Student: How can a small helical binder cover an oily patch that has charged side chains around its rim?

Tutor: It has to bury the nonpolar surface without stranding the polar groups beside it. Our target is an ACT domain-containing protein from a Gemmatimonadota bacterium, and the binder is a 66-residue minibinder. All structures and outcomes here are computed, not measured.

Student: These are the sequences.

Target: MSVPMAYALSLHVDQDLLALGRAIGELRRRNLKVSAITLGPGADAGQARLTVIVDADEGTVEMAMRKLLKVSGVRGAMRELQ

Starting binder: SEEEEAKEFLTTFLSAFGVDPSILESVIDKKMAEIAKMDPEEVKRNSALILKKVMEEAKREQEAAQ

Where do they meet?

Tutor: The binder's helix 1 lays F9 against the target's L17, L20, I24, I37 and L50, while its E5 and E8 form salt bridges with the target's R22 and R28. Helix 3 lies beside the target's D16, L17 and L18.

Student: The first step mutates the binder with S47T. Is that an upgrade for binding?

Tutor: Yes, a predicted upgrade, and it becomes the running best. S47, in helix 3, touches the target's D16 and L17 and hydrogen-bonds to the L17 backbone. Threonine keeps all that and also reaches Q15. Its extra methyl probably improves the fit while preserving the hydroxyl, although the binder's F13 loses contact with L39, and its L51 with L17.

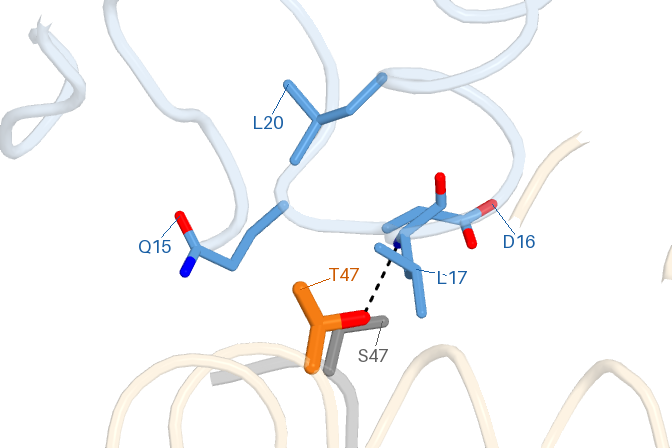
S47T beside the target's Q15, D16, L17 and L20, with the old side chain gray, the new one orange and target residues blue. Dashes in these pictures mark polar contacts in a single prediction; a bond that most other predictions lack is treated as absent in the text.

Student: Is F13V likely to gain or lose affinity?

Tutor: Likely to lose a great deal, and no reliable binding mode emerges. F13, in helix 1, rests on the target's strand residue I37. Valine is also nonpolar, but may be too short to reach, and it suits a helix less well.

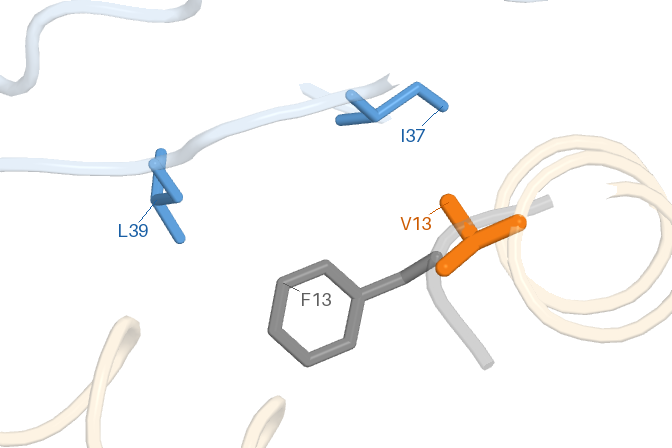
F13V with the target's I37 and L39.

Student: Would E8R make a stronger or weaker binder?

Tutor: Much weaker, by prediction, with no convincing placement on the target. E8, in helix 1, touches the target's I24 and pairs with R28. Arginine would put a positive charge next to R28 and R29, so repulsion is a plausible cause.

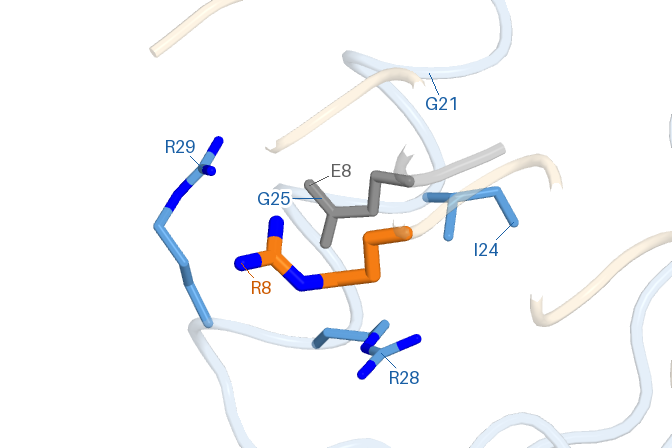
E8R laid onto the earlier pose, near the target's I24, R28 and R29.

Student: Is T47A predicted to be the better binder?

Tutor: No, predicted far worse, and the complex becomes uncertain. Alanine favors helices, but it has no hydroxyl to offer the target's L17 backbone and less bulk to set against Q15 and D16. Either loss could matter.

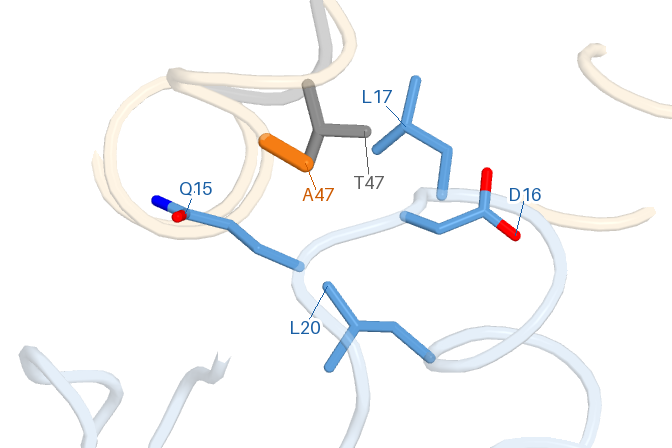
T47A with the target's Q15, D16 and L17.

Student: Asparagine can form hydrogen bonds. Is T47N an upgrade?

Tutor: No, a large predicted downgrade, without a trustworthy pose. Its amide is bulkier than a hydroxyl and places its polar atoms farther out. I infer that the bond to the target's L17 backbone needs a particular geometry as well as a polar group.

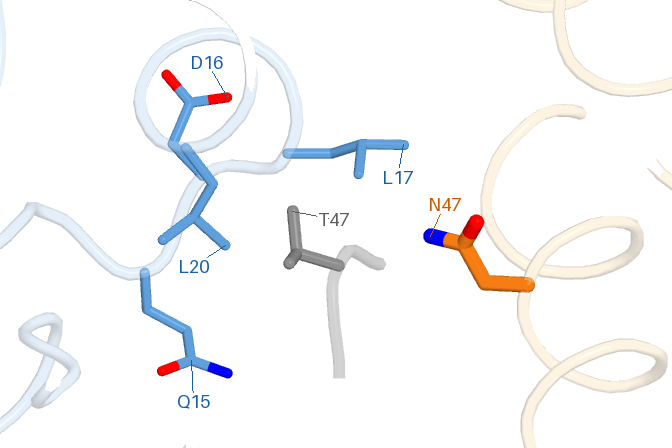
T47N laid onto the earlier pose, beside the target's Q15, D16 and L17.

Student: Should A6E/T47Q gain or lose affinity?

Tutor: It is expected to lose heavily, and the binder finds no clear seat. A6, in helix 1, sits against the target's L17, where glutamate would bring charge to an oily contact. Glutamine replaces the compact T47 with a long amide. This step cannot separate their effects.

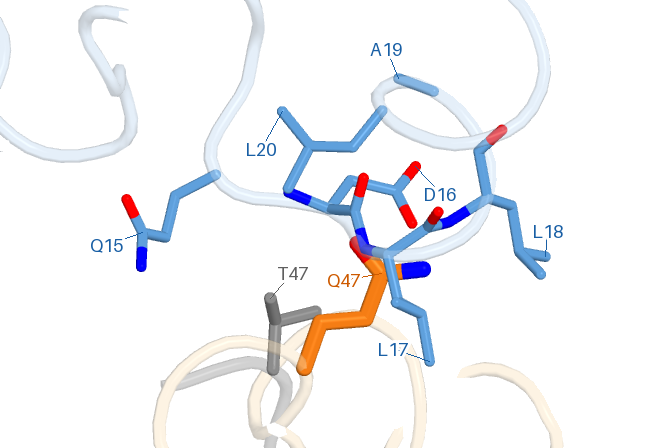
T47Q laid onto the earlier pose, with the target's Q15 to L20.

Student: And E8W, stronger or weaker?

Tutor: Far weaker in the prediction, which gives no dependable complex. Tryptophan gives up the salt bridge to the target's R28, but it also brings a large, rigid ring system. That may simply not fit beside I24 and R28.

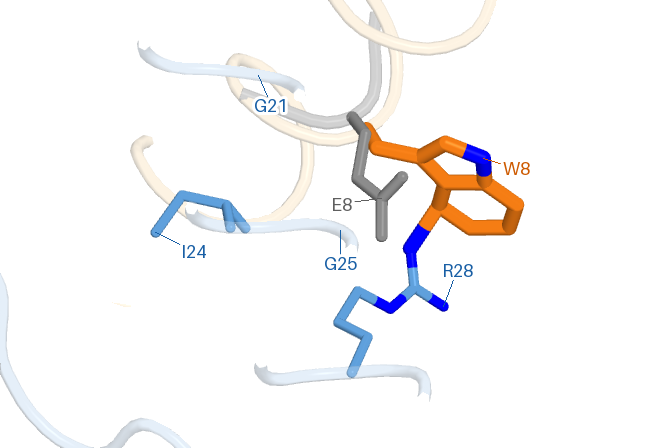
E8W with the target's G21, I24, G25 and R28.

Student: Does E5Q/K44R come out as the better binder?

Tutor: No, predicted comparable, so the running best stays. In helix 1, Q5 still touches the target's G21 and R22, but loses the L18 contact and the salt bridge to R22. In helix 3, R44 lies against D16 as lysine did. The binder's E8 also loses its bridge to R28. Those bridges may be dispensable, unless R44 compensates.

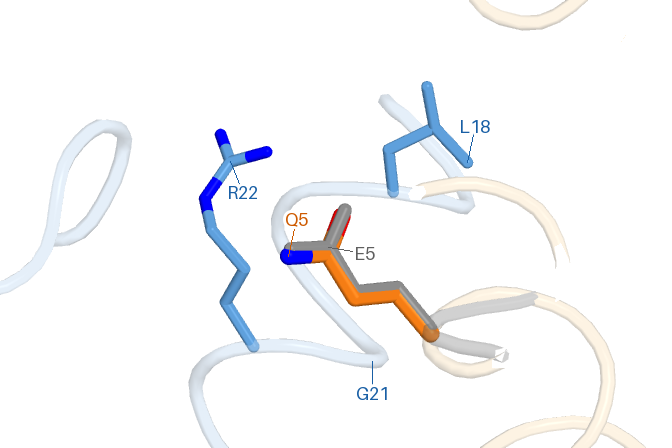
E5Q with the target's L18, G21 and R22.

Student: Would F9W upgrade the running best?

Tutor: No, it is a steep computed downgrade, with no credible docking. F9 nestles between the target's helix residues L17, L20 and I24 and its strand residues I37 and L50. Tryptophan is larger and carries a polar NH, so this pocket seems selective about shape as well as oiliness.

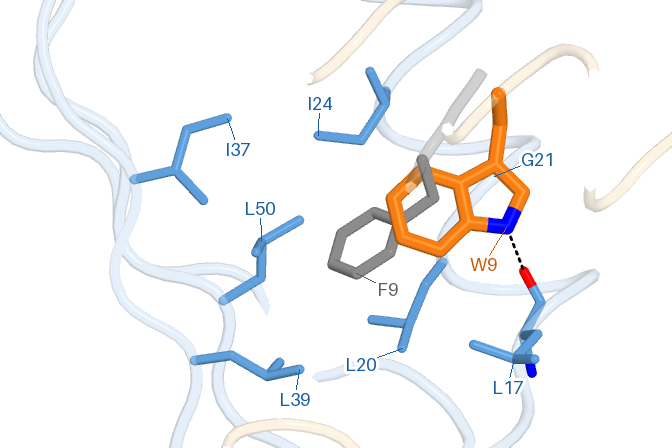
F9W among the target's L17, L20, I24, I37 and L50.

Student: Is E5D likely to gain affinity or lose it?

Tutor: Likely to gain, and it is the new running best. The shorter acid keeps the target's G21, leaves L18 and R22, and forms a salt bridge with R29. The binder's E2 moves off L18 to pair with R22. Its T12 shifts from I24 to I37, which its A16 no longer touches. Engaging both R22 and R29 may explain the gain.

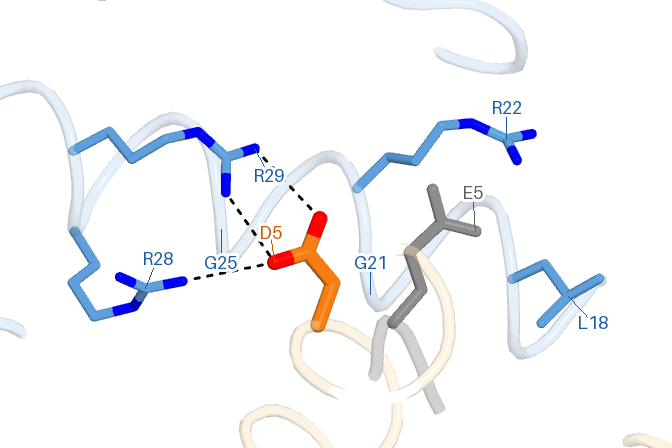
E5D with the target's G21, R22 and R29.

Student: With D5 in place, would you call T47H stronger or weaker?

Tutor: Much weaker, as modelled, and its position on the target is unresolved. Histidine can hydrogen-bond, but its ring probably cannot tuck against the target's Q15, D16 and L17 as threonine does.

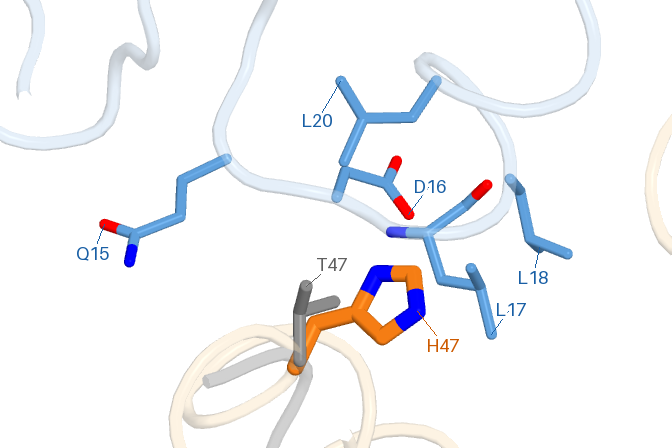
T47H laid onto the earlier pose, beside the target's Q15, D16 and L17.

Student: Is F9D predicted to bind better?

Tutor: No, far worse, with no believable arrangement of the pair. Aspartate removes the ring that meets the target's L17, L20, I24, I37 and L50. Burying a charge among those side chains would also mean shedding water with little in return.

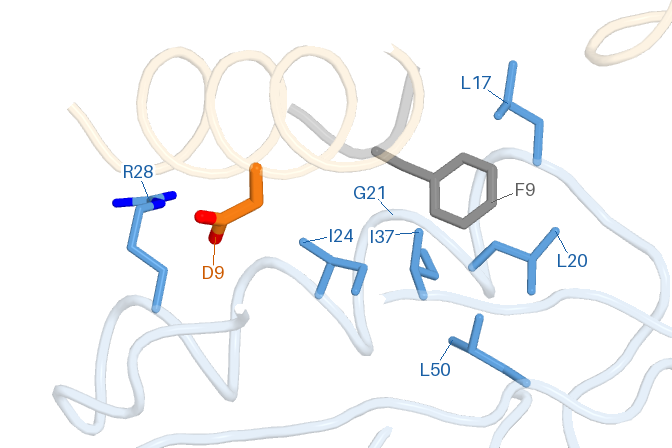
F9D laid onto the earlier pose, among the target's L17, L20, I24, I37 and L50.

Student: Is A6P an upgrade?

Tutor: No, a severe predicted downgrade, and no firm pose remains. A6 makes a nonpolar contact with the target's L17. Proline is nonpolar too, but lacks the backbone NH that a helix uses for hydrogen bonding. It may distort helix 1 just ahead of F9.

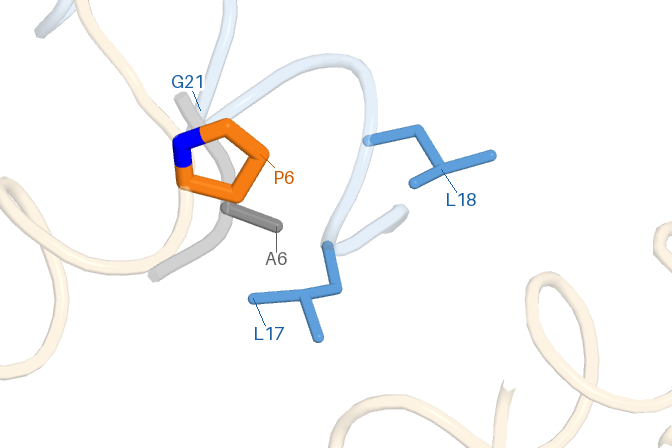
A6P laid onto the earlier pose, near the target's L17, L18 and G21.

Student: What about T47Q alone: affinity gained or lost?

Tutor: Likely lost, by a wide margin, again without a reliable complex. Glutamine seems too long to reproduce threonine's bond to the target's L17 backbone. Since it is this damaging alone, the earlier A6E/T47Q result tells us little about A6E.

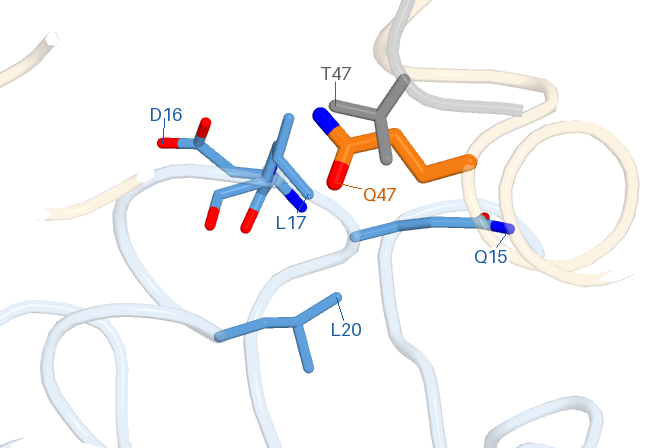
T47Q with the target's Q15, D16 and L17.

Student: Would E8I/L14F be stronger or weaker?

Tutor: Stronger, by prediction, and both mutations join the running best. I8 gives up the salt bridge and the contact with the target's I24 but still lies against R28, perhaps along its hydrocarbon stem. Position 14, also in helix 1, has no persistent target contact as either residue. The binder's F9 now reaches L39, and its P40 meets L18. Neither mutation can take sole credit, but position 8 evidently need not be acidic.

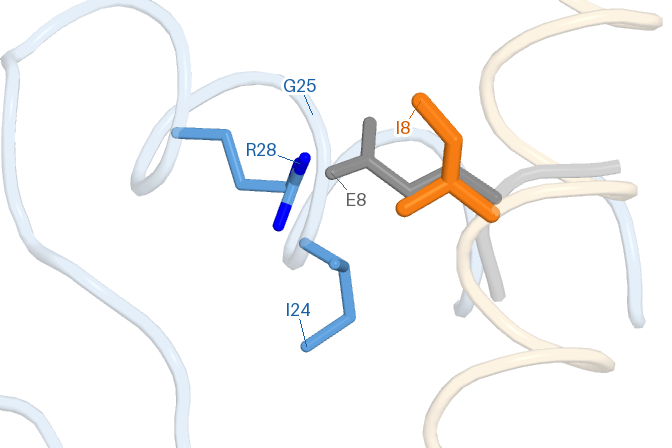
E8I with the target's I24, G25 and R28.

Student: Is F9G/A48G predicted to be the better binder?

Tutor: No, predicted worse, and the binder shifts. G9 only grazes the target's G21, I24 and G25, while G48, in helix 3, loses alanine's faint touch on Q15. The binder's A6 leaves L17, its L10 meets G21, its E2 loses the salt bridge to R22, and its D5 approaches the like-charged E26. The emptied pocket is my main suspect, though either glycine could loosen its helix.

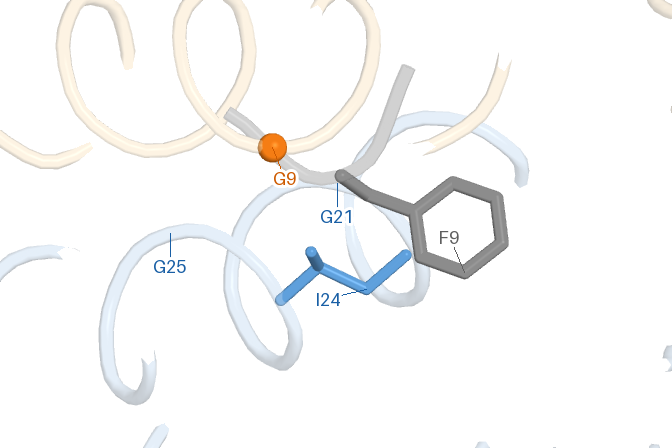
F9G with the old binder laid onto the new pose, near the target's G21, I24 and G25.

Student: Is I35V/K44I an upgrade over the running best?

Tutor: No, a large predicted downgrade. I35, in helix 2, just brushes the target's L17, and valine loses that. I44 still touches D16 but offers the acid no positive charge. The binder's F9 loses L39 and L50, and its E2 trades the R22 bridge for contact with L18. Its T12 gains I24 and a hydrogen bond to R28. Poorer seating of F9 may matter, but the contacts don't show which mutation is responsible.

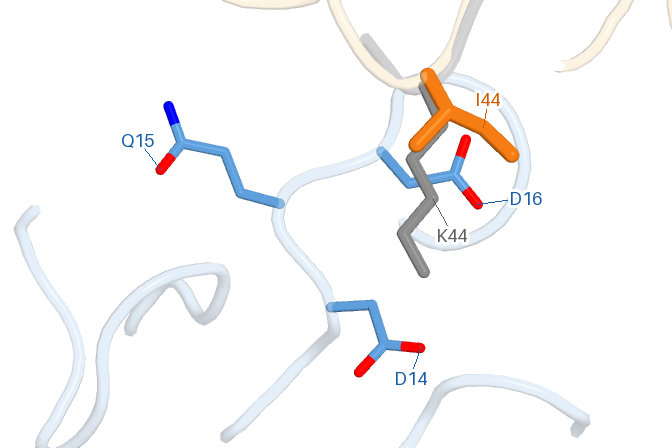
K44I with the target's D14, Q15 and D16.

Student: Is T47D/L51A likely to gain or lose affinity?

Tutor: Likely to lose a lot, with no well-defined complex. Aspartate replaces the hydroxyl with a negative charge beside the target's D16. Alanine shortens L51, in helix 3, which only skims L39. Given the other mutations at 47, I suspect aspartate, but this pair doesn't isolate it.

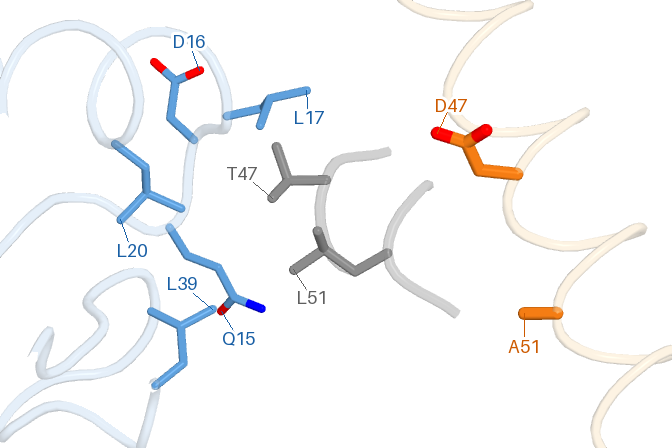
T47D/L51A laid onto the earlier pose, with the target's Q15, D16, L17 and L39.

Student: Which design is best overall?

Tutor: The one carrying E5D/E8I/L14F/S47T. It is predicted to bind far better than the start, with a confidently modelled interface.

Final binder: SEEEDAKIFLTTFFSAFGVDPSILESVIDKKMAEIAKMDPEEVKRNTALILKKVMEEAKREQEAAQ

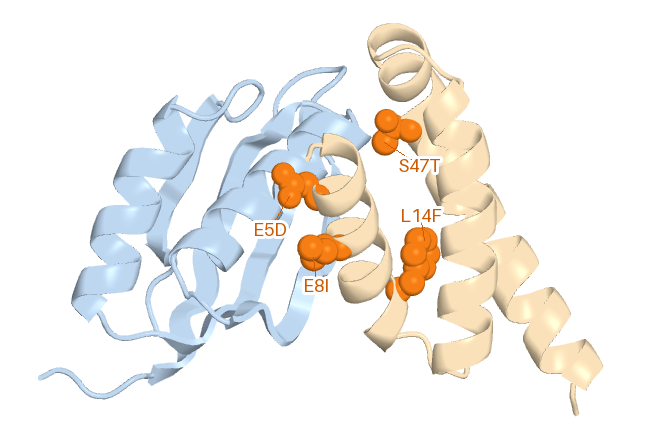
The final complex, with the target pale blue, the binder pale orange and the side chains that differ from the start as orange spheres.

Student: So what does this target want from a binder?

Tutor: The predictions favor phenylalanine at binder position 9, filling the pocket of L17, L20, I24, I37, L39 and L50, and another at 13, across the target's I37, T38 and L39. At 47 they favor a small hydroxyl-bearing residue that bonds to the L17 backbone, threonine ahead of serine.

Around that core, they favor acids at binder positions 2 and 5, facing the target's R22 and R29, and alanine at 6 against L17. Position 8 accepts glutamate or isoleucine, the latter seen only alongside F14. Lysine or arginine at 44 appears to suit the target's D16, though that evidence comes from paired mutations.

They argue against tryptophan or aspartate at 9, and probably glycine, against valine at 13, arginine or tryptophan at 8, and proline at 6. At 47, avoid giving up the hydroxyl, even for another side chain that can hydrogen-bond.